Engineering a two-helix minibinder for a phage tail terminator

An exposed tryptophan near the end of the target chain is the landmark of this site, a broad aromatic surface with phenylalanine, tyrosine and leucine close by and charged residues around it. The target is a tail terminator protein from a tailed phage (Caudoviricetes), and the binder is a 65-residue minibinder that lays two helices across the site. Every effect described here comes from a structure prediction model's scoring of the interface, and none has been tested by experiment.

Target sequence: MGMYTEFFFRAELKEDAPTEIVNFLNQWFNGEHVQLQIPDHEFFTKDRWEALLAGGSAYFPGVPRSSFQKEYRTWEIGIHSNLKNYGQEIDYFLDWIEPYVRGYKGKFLGYSLYEESEQPHLYWKRT

Starting design: MLSRRELKREVRRASRRFLRAVDRVDREGYERGGASEADEADRRELQSLLIEVSRAKRAYRRARR

Folding the sequences together gives this model.
């Protein structure tokens, strides 16, 4: 019944990203059944934080998809999801993940597009 | 005027243009090691292309009824 927000995010993890972060992302993105510690961050206190990866959109020509996989020696995060962002889940996710993201200040990270908005929101690496 | 299939194709076309620009901007930024004066033009280009994607998606959404 509510309105949806499209979320697009692309990033590589820093080479020194903590092993526990990599393991958690693998569990979350790839659906592993092993119980791991959820990171200690405000993002994970949001009731619907798992929905950040929710797929399915009547407005896309293709199937939205999210992935976490290793290419050569680098872990890559891809998110293309459609969620109800009422708890500011996108902003909290970005606050959580940014310290582990490879890149330079000002790198394009992604966008969100609220169903009722004509203006997309673009996200840029802050550090 | 445009059919649903044509509107869907326009969403894909606009999306591809946007993604190609993202890839170019990312590559150039990495090669330079940071922000530059050209960054404002790139940001405006990405925003403009993404607005086109948004408009195409909204048109497709309206046609689905």
């Amino acid at each position: 019944m509510g309105m949806y927000t499209e979320f697009f995010f692309r990033a590589e993890l820093k080479e020194d990203a903590p092993t526990e972060i990599v393991n958690f992302l693998n569990q979350w993105f790839n659906g592993e059944h092993v119980q791991l510690q959820i990171p200690d961050h405000e993002f994970f206190t949001k009731d619907r934080w798992e929905a950040l990866l929710a797929g399915g959109s009547a407005y896309f020509p293709g199937v939205p998809r999210s992935s976490f996989q290793k290419e050569y020696r680098t872990w890559e995060i891809g998110i293309h999801s459609n969620l109800k962002n009422y708890g500011q889940e996108i902003d909290y996710f970005l606050d959580w993940i940014e310290p582990y993201v490879r890149g330079y200040k000002g790198k394009f990270l992604g966008y969100s597009l609220y169903e009722e908005s004509e203006q997309p929101h673009l996200y840029w690496k802050r550090t | 005027m445009l059919s649903r299939r044509e509107l869907k194709r326009e969403v894909r076309r606009a999306s591809r243009r946007f993604l190609r620009a993202v890839d170019r901007v990312d590559r150039e930024g990495y090669e330079r090691g940071g922000a530059s004066e050209a960054d404002e033009a790139d940001r405006r280009e990405l925003q403009s292309l993404l607005i086109e994607v948004s408009r195409a998606k909204r048109a497709y959404r309206r046609a689905r009824r």

The tryptophan is Trp124. In the starting model, the binder's Leu46 and Arg43 lay against it, and Leu46 also reached the target's Phe108. Leu50 covered Tyr111, Pro120 and Leu122, while Phe18 and Val22 in helix 1 met Phe108. Charged pairs framed this greasy center: binder Asp23 with target Arg10, Asp26 with Lys107, Lys57 with Glu6, and Arg61 with Glu115 and Glu116.

1. The first mutant combined Asp26Ser in helix 1 with Arg43Ala and Arg61Ile in helix 2, and it was predicted to diminish binding greatly. Asp26 lost its salt bridge to Lys107, leaving Ser26 with a backbone hydrogen bond to Tyr104. Ala43 still touched Trp124. Ile61 rested on Tyr59 and Phe60 but gave up the salt bridges to Glu115 and Glu116. The loss of charge pairing probably hurt, though the three mutations cannot be separated. The starting design remained the best design so far.

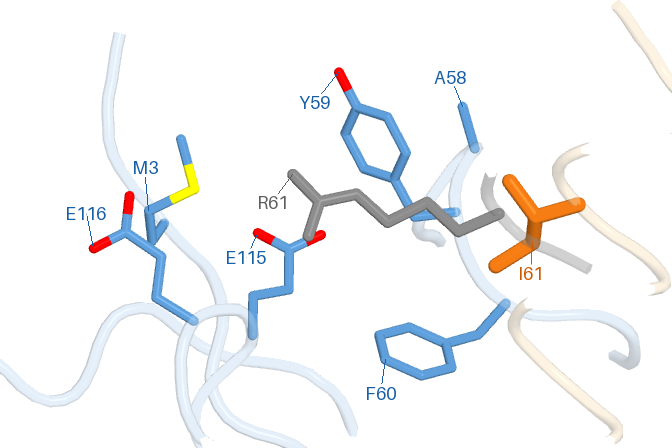
Close-up of Arg61Ile with target residues Met3, Ala58, Tyr59, Phe60, Glu115 and Glu116; the old side chain is gray, the new one orange and the target blue. These views use one predicted model apiece and draw its polar contacts as dashes; the text goes by what most predictions agree on, which may be fewer bonds.

2. Next came Asp26Tyr, Ile51Ser and Lys57Arg together, again on the starting design. A large drop in binding was predicted. Before the change, Asp26 paired with Lys107, Ile51 sat against Pro120, and Lys57 bridged to Glu6 while covering Phe60. The mutant's placement on the target was too uncertain for its new contacts to be read, so the blame cannot be assigned to any one mutation. The mutant was dropped.

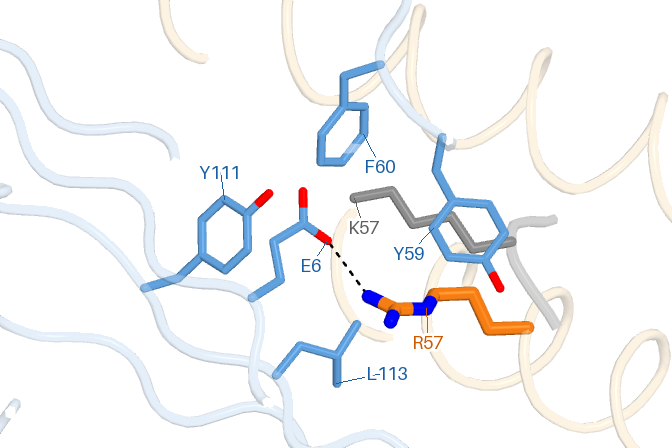
Close-up of Lys57Arg with target residues Glu6, Tyr59, Phe60, Tyr111 and Leu113.

3. Leu50Arg, a single mutation in the middle of helix 2, was predicted to diminish binding greatly. Leu50 had been in contact with Tyr111, Pro120 and Leu122. No reliable arrangement was predicted for Arg50. The likely reason is that a charged side chain is costly to bury where a greasy one had been. Leu50 was kept.

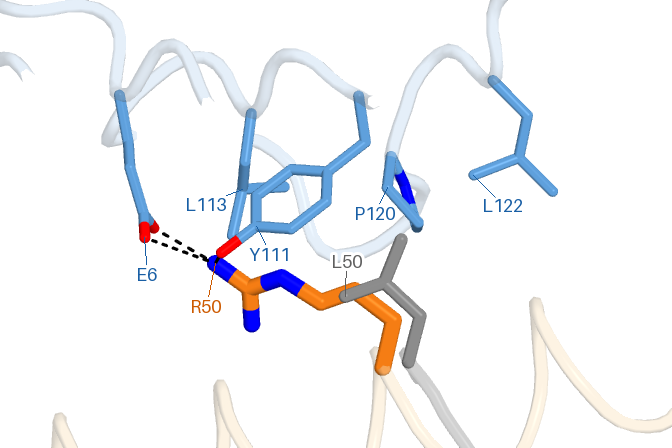
Close-up of Leu50Arg with target residues Glu6, Tyr111, Leu113, Pro120 and Leu122.

4. Arg64Ala, near the end of helix 2, left predicted binding about level. Arg64 had lain against Ala58 and hydrogen-bonded to its backbone, whereas Ala64 only grazed Tyr59. That contact at the rim apparently contributed little. With no gain, the starting design stayed in place.

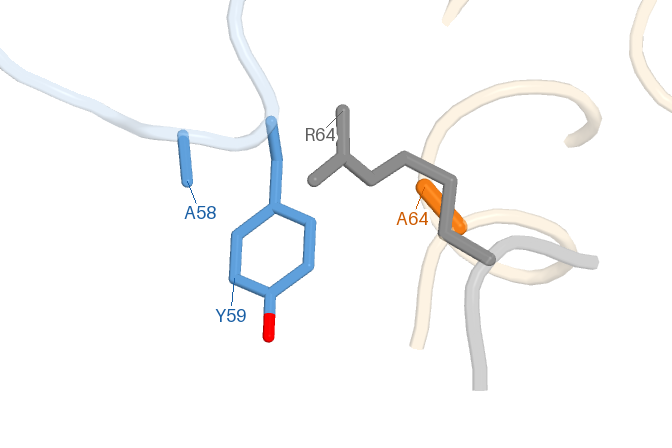
Close-up of Arg64Ala with target residues Ala58 and Tyr59.

5. Gln47His, in helix 2 facing Leu122, made no real difference to predicted binding. Both side chains rested on Leu122, and this shared contact may explain the tie. Gln47 was retained.

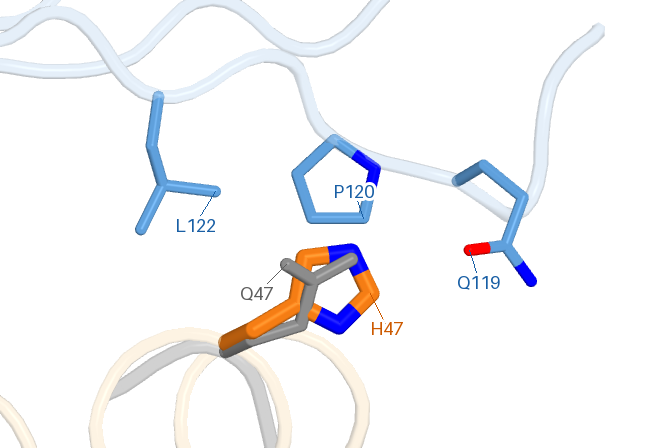
Close-up of Gln47His with target residues Gln119, Pro120 and Leu122.

6. The Arg12Met mutant, altered in helix 1, was predicted to bind about as well as its parent. Neither Arg12 nor Met12 held a lasting contact with the target, which fits the flat result. Arg64's hydrogen bond to the Ala58 backbone disappeared in this model, at no visible cost. Arg12 was kept.

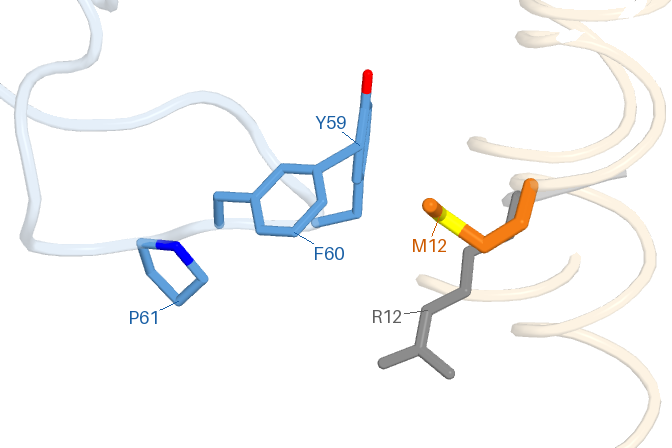
Close-up of Arg12Met with target residues Tyr59, Phe60 and Pro61.

7. Lys8Leu and Phe18Ile in helix 1 were joined by Arg61Phe in helix 2, and the trio was predicted to diminish binding greatly. Leu8 kept the contact with Pro61 that Lys8 had made. Phe18 had covered Phe108 and Tyr111, but Ile18 just brushed Tyr111. Phe61 stayed on Tyr59 without the salt bridges to Glu115 and Glu116. Lost aromatic contact and lost charge pairing are both plausible causes, and this mutant cannot tell them apart. None of the three was carried forward.

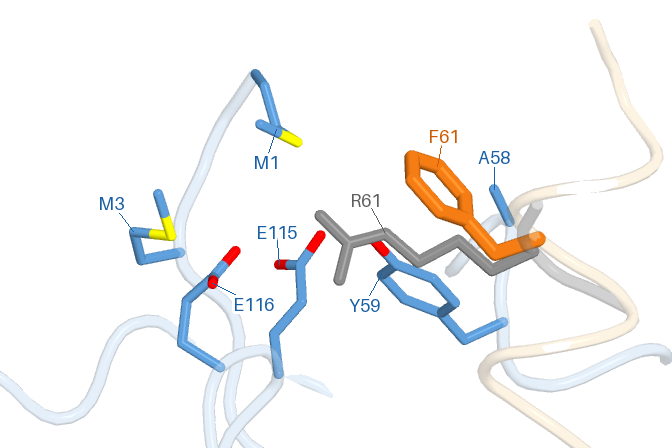
Close-up of Arg61Phe with target residues Met1, Met3, Ala58, Tyr59, Glu115 and Glu116.

8. Arg43Lys, in helix 2 beside Trp124, was predicted neither to boost nor to diminish binding. Lysine kept both the positive charge and the contact with Trp124, so little had changed chemically. Arg43 remained.

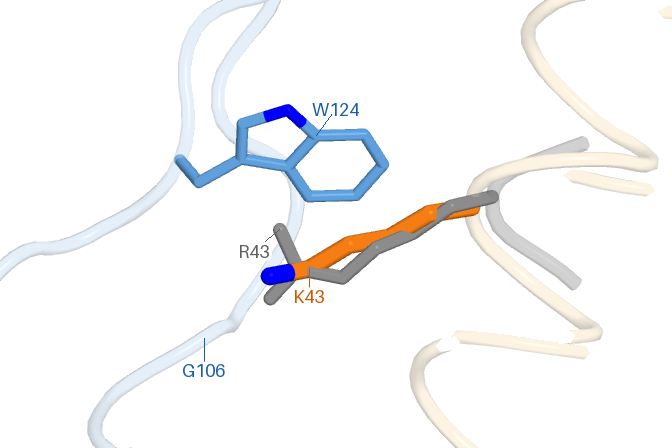
Close-up of Arg43Lys with target residues Gly106 and Trp124.

9. Lys8Arg, near the start of helix 1, likewise had almost no predicted effect on binding. Each side chain lay against Pro61, and the swap preserved the charge. Lys8 remained.

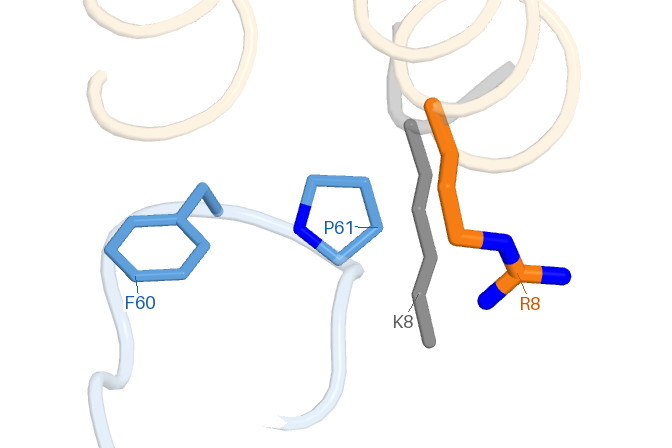
Close-up of Lys8Arg with target residues Phe60 and Pro61.

10. Lys8Glu was then combined with Arg61His and Arg64Lys, and predicted binding again held steady. Glu8 still met Pro61 despite its reversed charge. His61 kept Tyr59 but lost Arg61's salt bridges to Glu115 and Glu116, and Lys64 only skimmed Ala58. The contacts do not explain why so much could be lost without penalty, and opposing effects may have cancelled. The starting design was still the best design so far.

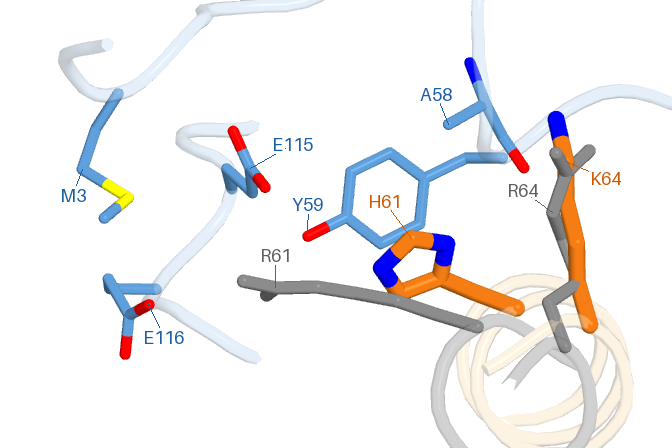
Close-up of Arg61His and Arg64Lys with target residues Met3, Ala58, Tyr59, Glu115 and Glu116.

11. Leu46Asn, in helix 2 at the aromatic center, was predicted to diminish binding. Leu46 had covered Phe108 and Trp124, while Asn46 made only a glancing contact with Leu122. New contacts from Phe18 to Leu122, and from Asp26 to Tyr104 and the Phe108 backbone, did not make up the difference. A polar side chain probably suits this aromatic pocket poorly. Leu46 stayed.

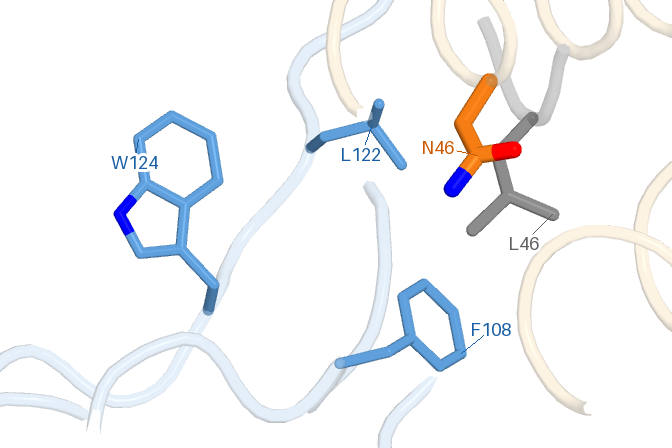
Close-up of Leu46Asn with target residues Phe108, Leu122 and Trp124.

12. Three helix 2 mutations, Ile51Phe, Arg58Lys and Arg61Ile, left predicted binding essentially unchanged as a group. Phe51 moved from Pro120 to Gln119. Lys58 hydrogen-bonded to the backbone of Tyr114, Glu115 and Ser117, where Arg58 had bonded to that of Glu115 alone. Ile61 covered Tyr59 and Phe60 but lost the acidic partners. The new hydrogen bonds may have offset that loss. The trio was not adopted.

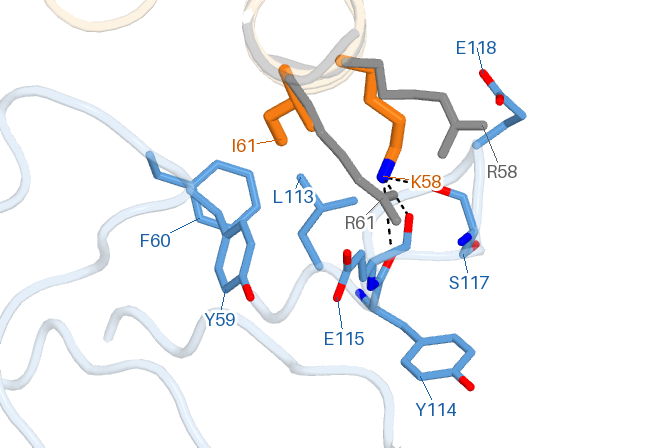
Close-up of Arg58Lys and Arg61Ile with target residues Tyr59, Phe60, Leu113, Tyr114, Glu115, Ser117 and Glu118.

13. Tyr30Asp, at the end of helix 1, was combined with Asp39Leu and Ser54Ala in helix 2, and the mutant was predicted to boost binding. Tyr30 had scarcely met Tyr104, whereas Asp30 formed a salt bridge with Lys107. Leu39 gained light contact with Tyr104, Lys105 and Gly106, where Asp39 had no lasting partner. Ala54 kept Leu113 and added Glu118. Asp26 also now paired with Arg10. An acid placed near a lysine is a reasonable explanation, but the three mutations were never separated. All three were carried forward in the new best design so far.

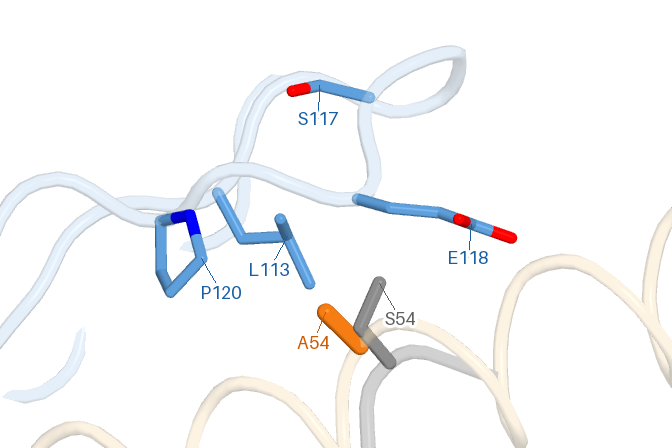
Close-up of Ser54Ala with target residues Leu113, Ser117, Glu118 and Pro120.

14. On this new background, Lys8Leu was predicted to leave binding about the same. Position 8 no longer had a steady target contact, with lysine or with leucine, which fits the lack of effect. Lys8 was kept.

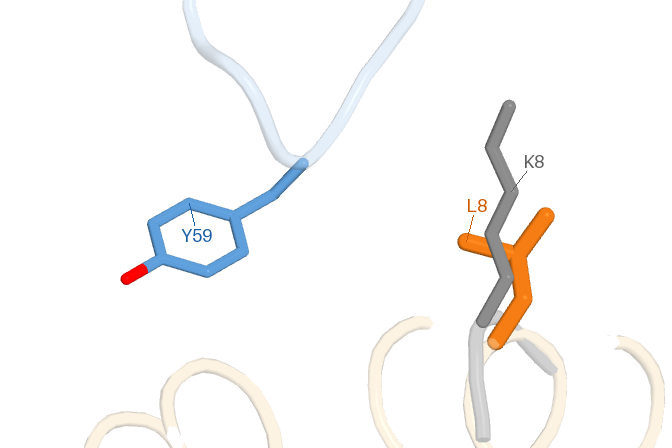
Close-up of Lys8Leu with target residue Tyr59.

15. Asp30Glu, Leu39Gln and Arg58Ala, tried together, had little predicted effect on binding. Glu30 lost the salt bridge to Lys107 and merely grazed Tyr104. Gln39 hydrogen-bonded to the Lys105 backbone. Ala58 gave up Arg58's salt bridge to Glu118, but the binder's Arg62 formed one instead. This exchange of contacts may account for the balance. The design from mutant 13 stayed in place.

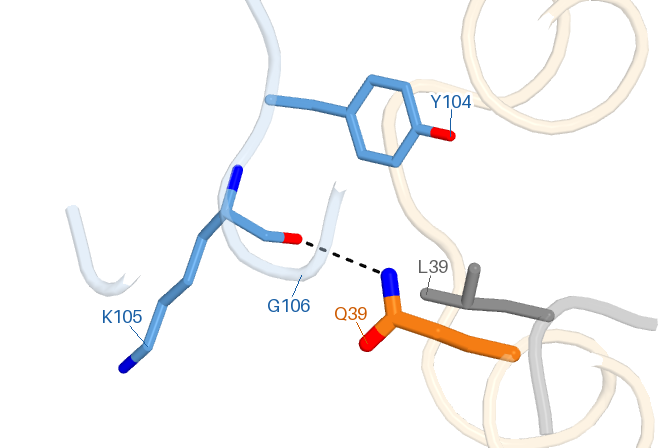
Close-up of Leu39Gln with target residues Tyr104, Lys105 and Gly106.

16. Val11Ser in helix 1, Gly34Asn in the loop and Ala54Gly in helix 2 were together predicted to diminish binding. Ser11 and Asn34 made only faint contacts, with Pro61 and Lys105. Gly54 barely reached Leu113, whereas Ala54 had rested on Leu113 and Glu118. Losing that small side chain may have contributed, though the cause remains shared among three mutations. None was kept.

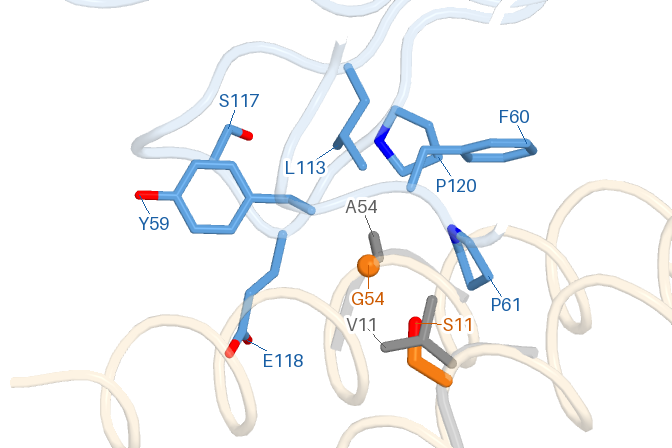
Close-up of Ala54Gly and Val11Ser with target residues Tyr59, Phe60, Pro61, Leu113, Ser117, Glu118 and Pro120.

17. Arg43Gln, a single mutation beside Trp124, was predicted to boost binding. Gln43 kept the contact with Trp124 and added a hydrogen bond to the Gly106 backbone, while Leu39 settled more firmly on Tyr104. A neutral, polar side chain could plausibly serve both neighbors. Arg43Gln joined the three mutations already carried, giving a new best design so far.

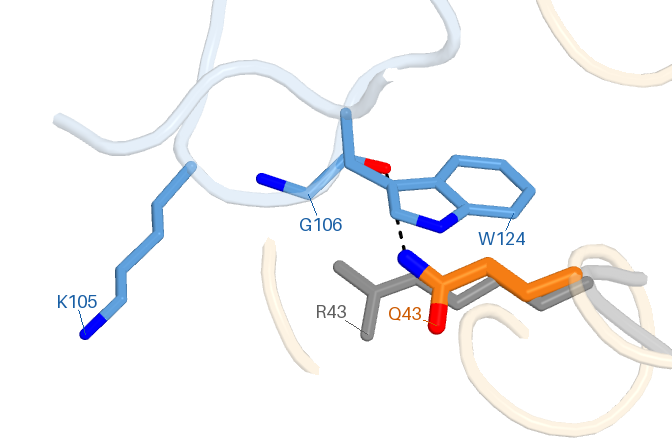
Close-up of Arg43Gln with target residues Lys105, Gly106 and Trp124.

18. Phe18Met in helix 1 was paired with Lys57Ala and Arg64Trp in helix 2, and the mutant was predicted to diminish binding. Met18 kept Tyr111 but lost Phe108. Ala57 still touched Phe60 but could not bridge to Glu6. Trp64 found no lasting contact, and Leu39 let go of Tyr104. The lost charge pair and reduced aromatic contact are both likely contributors, but they cannot be ranked. The mutant was set aside.

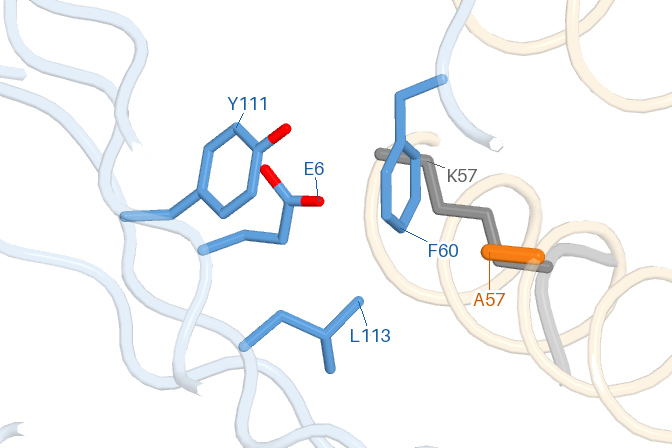
Close-up of Lys57Ala with target residues Glu6, Phe60, Tyr111 and Leu113.

The overall best was therefore mutant 17, which carries Tyr30Asp, Asp39Leu, Arg43Gln and Ser54Ala and is predicted to bind better than the starting design.

Final design: MLSRRELKREVRRASRRFLRAVDRVDREGDERGGASEALEADQRELQSLLIEVARAKRAYRRARR

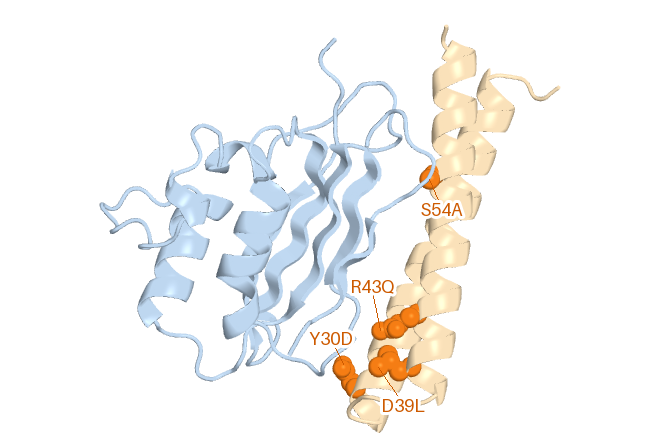
The whole final complex, with the target in pale blue, the binder in pale orange and the side chains that differ from the start as orange spheres.

What this target wants from a binder, according to the predictions, is a greasy center with matched polar and charged groups around it. The clearest evidence comes from single mutations: leucine is favored at position 50, against Tyr111, Pro120 and Leu122, and at position 46, against Phe108 and Trp124. Arginine at the first and asparagine at the second are best avoided. Beside Trp124, glutamine at position 43 is favored over arginine, and lysine offers no gain over arginine.

Other lessons are less certain because mutations came together. Phenylalanine at position 18 looks worth keeping, since both mutants that replaced it were predicted to be weaker. The same holds for Lys57, which faces Glu6 and Phe60. Aspartate at 30, leucine at 39 and alanine at 54 were favored as a set, but the group with glutamate at 30 and glutamine at 39 scored about level. Arg61 pairs with acidic residues, yet its replacements ranged from neutral to very harmful depending on their companions, so its own worth is unresolved. Positions 8, 12, 47 and 64 tolerated single mutations and seem poor places to look for large gains.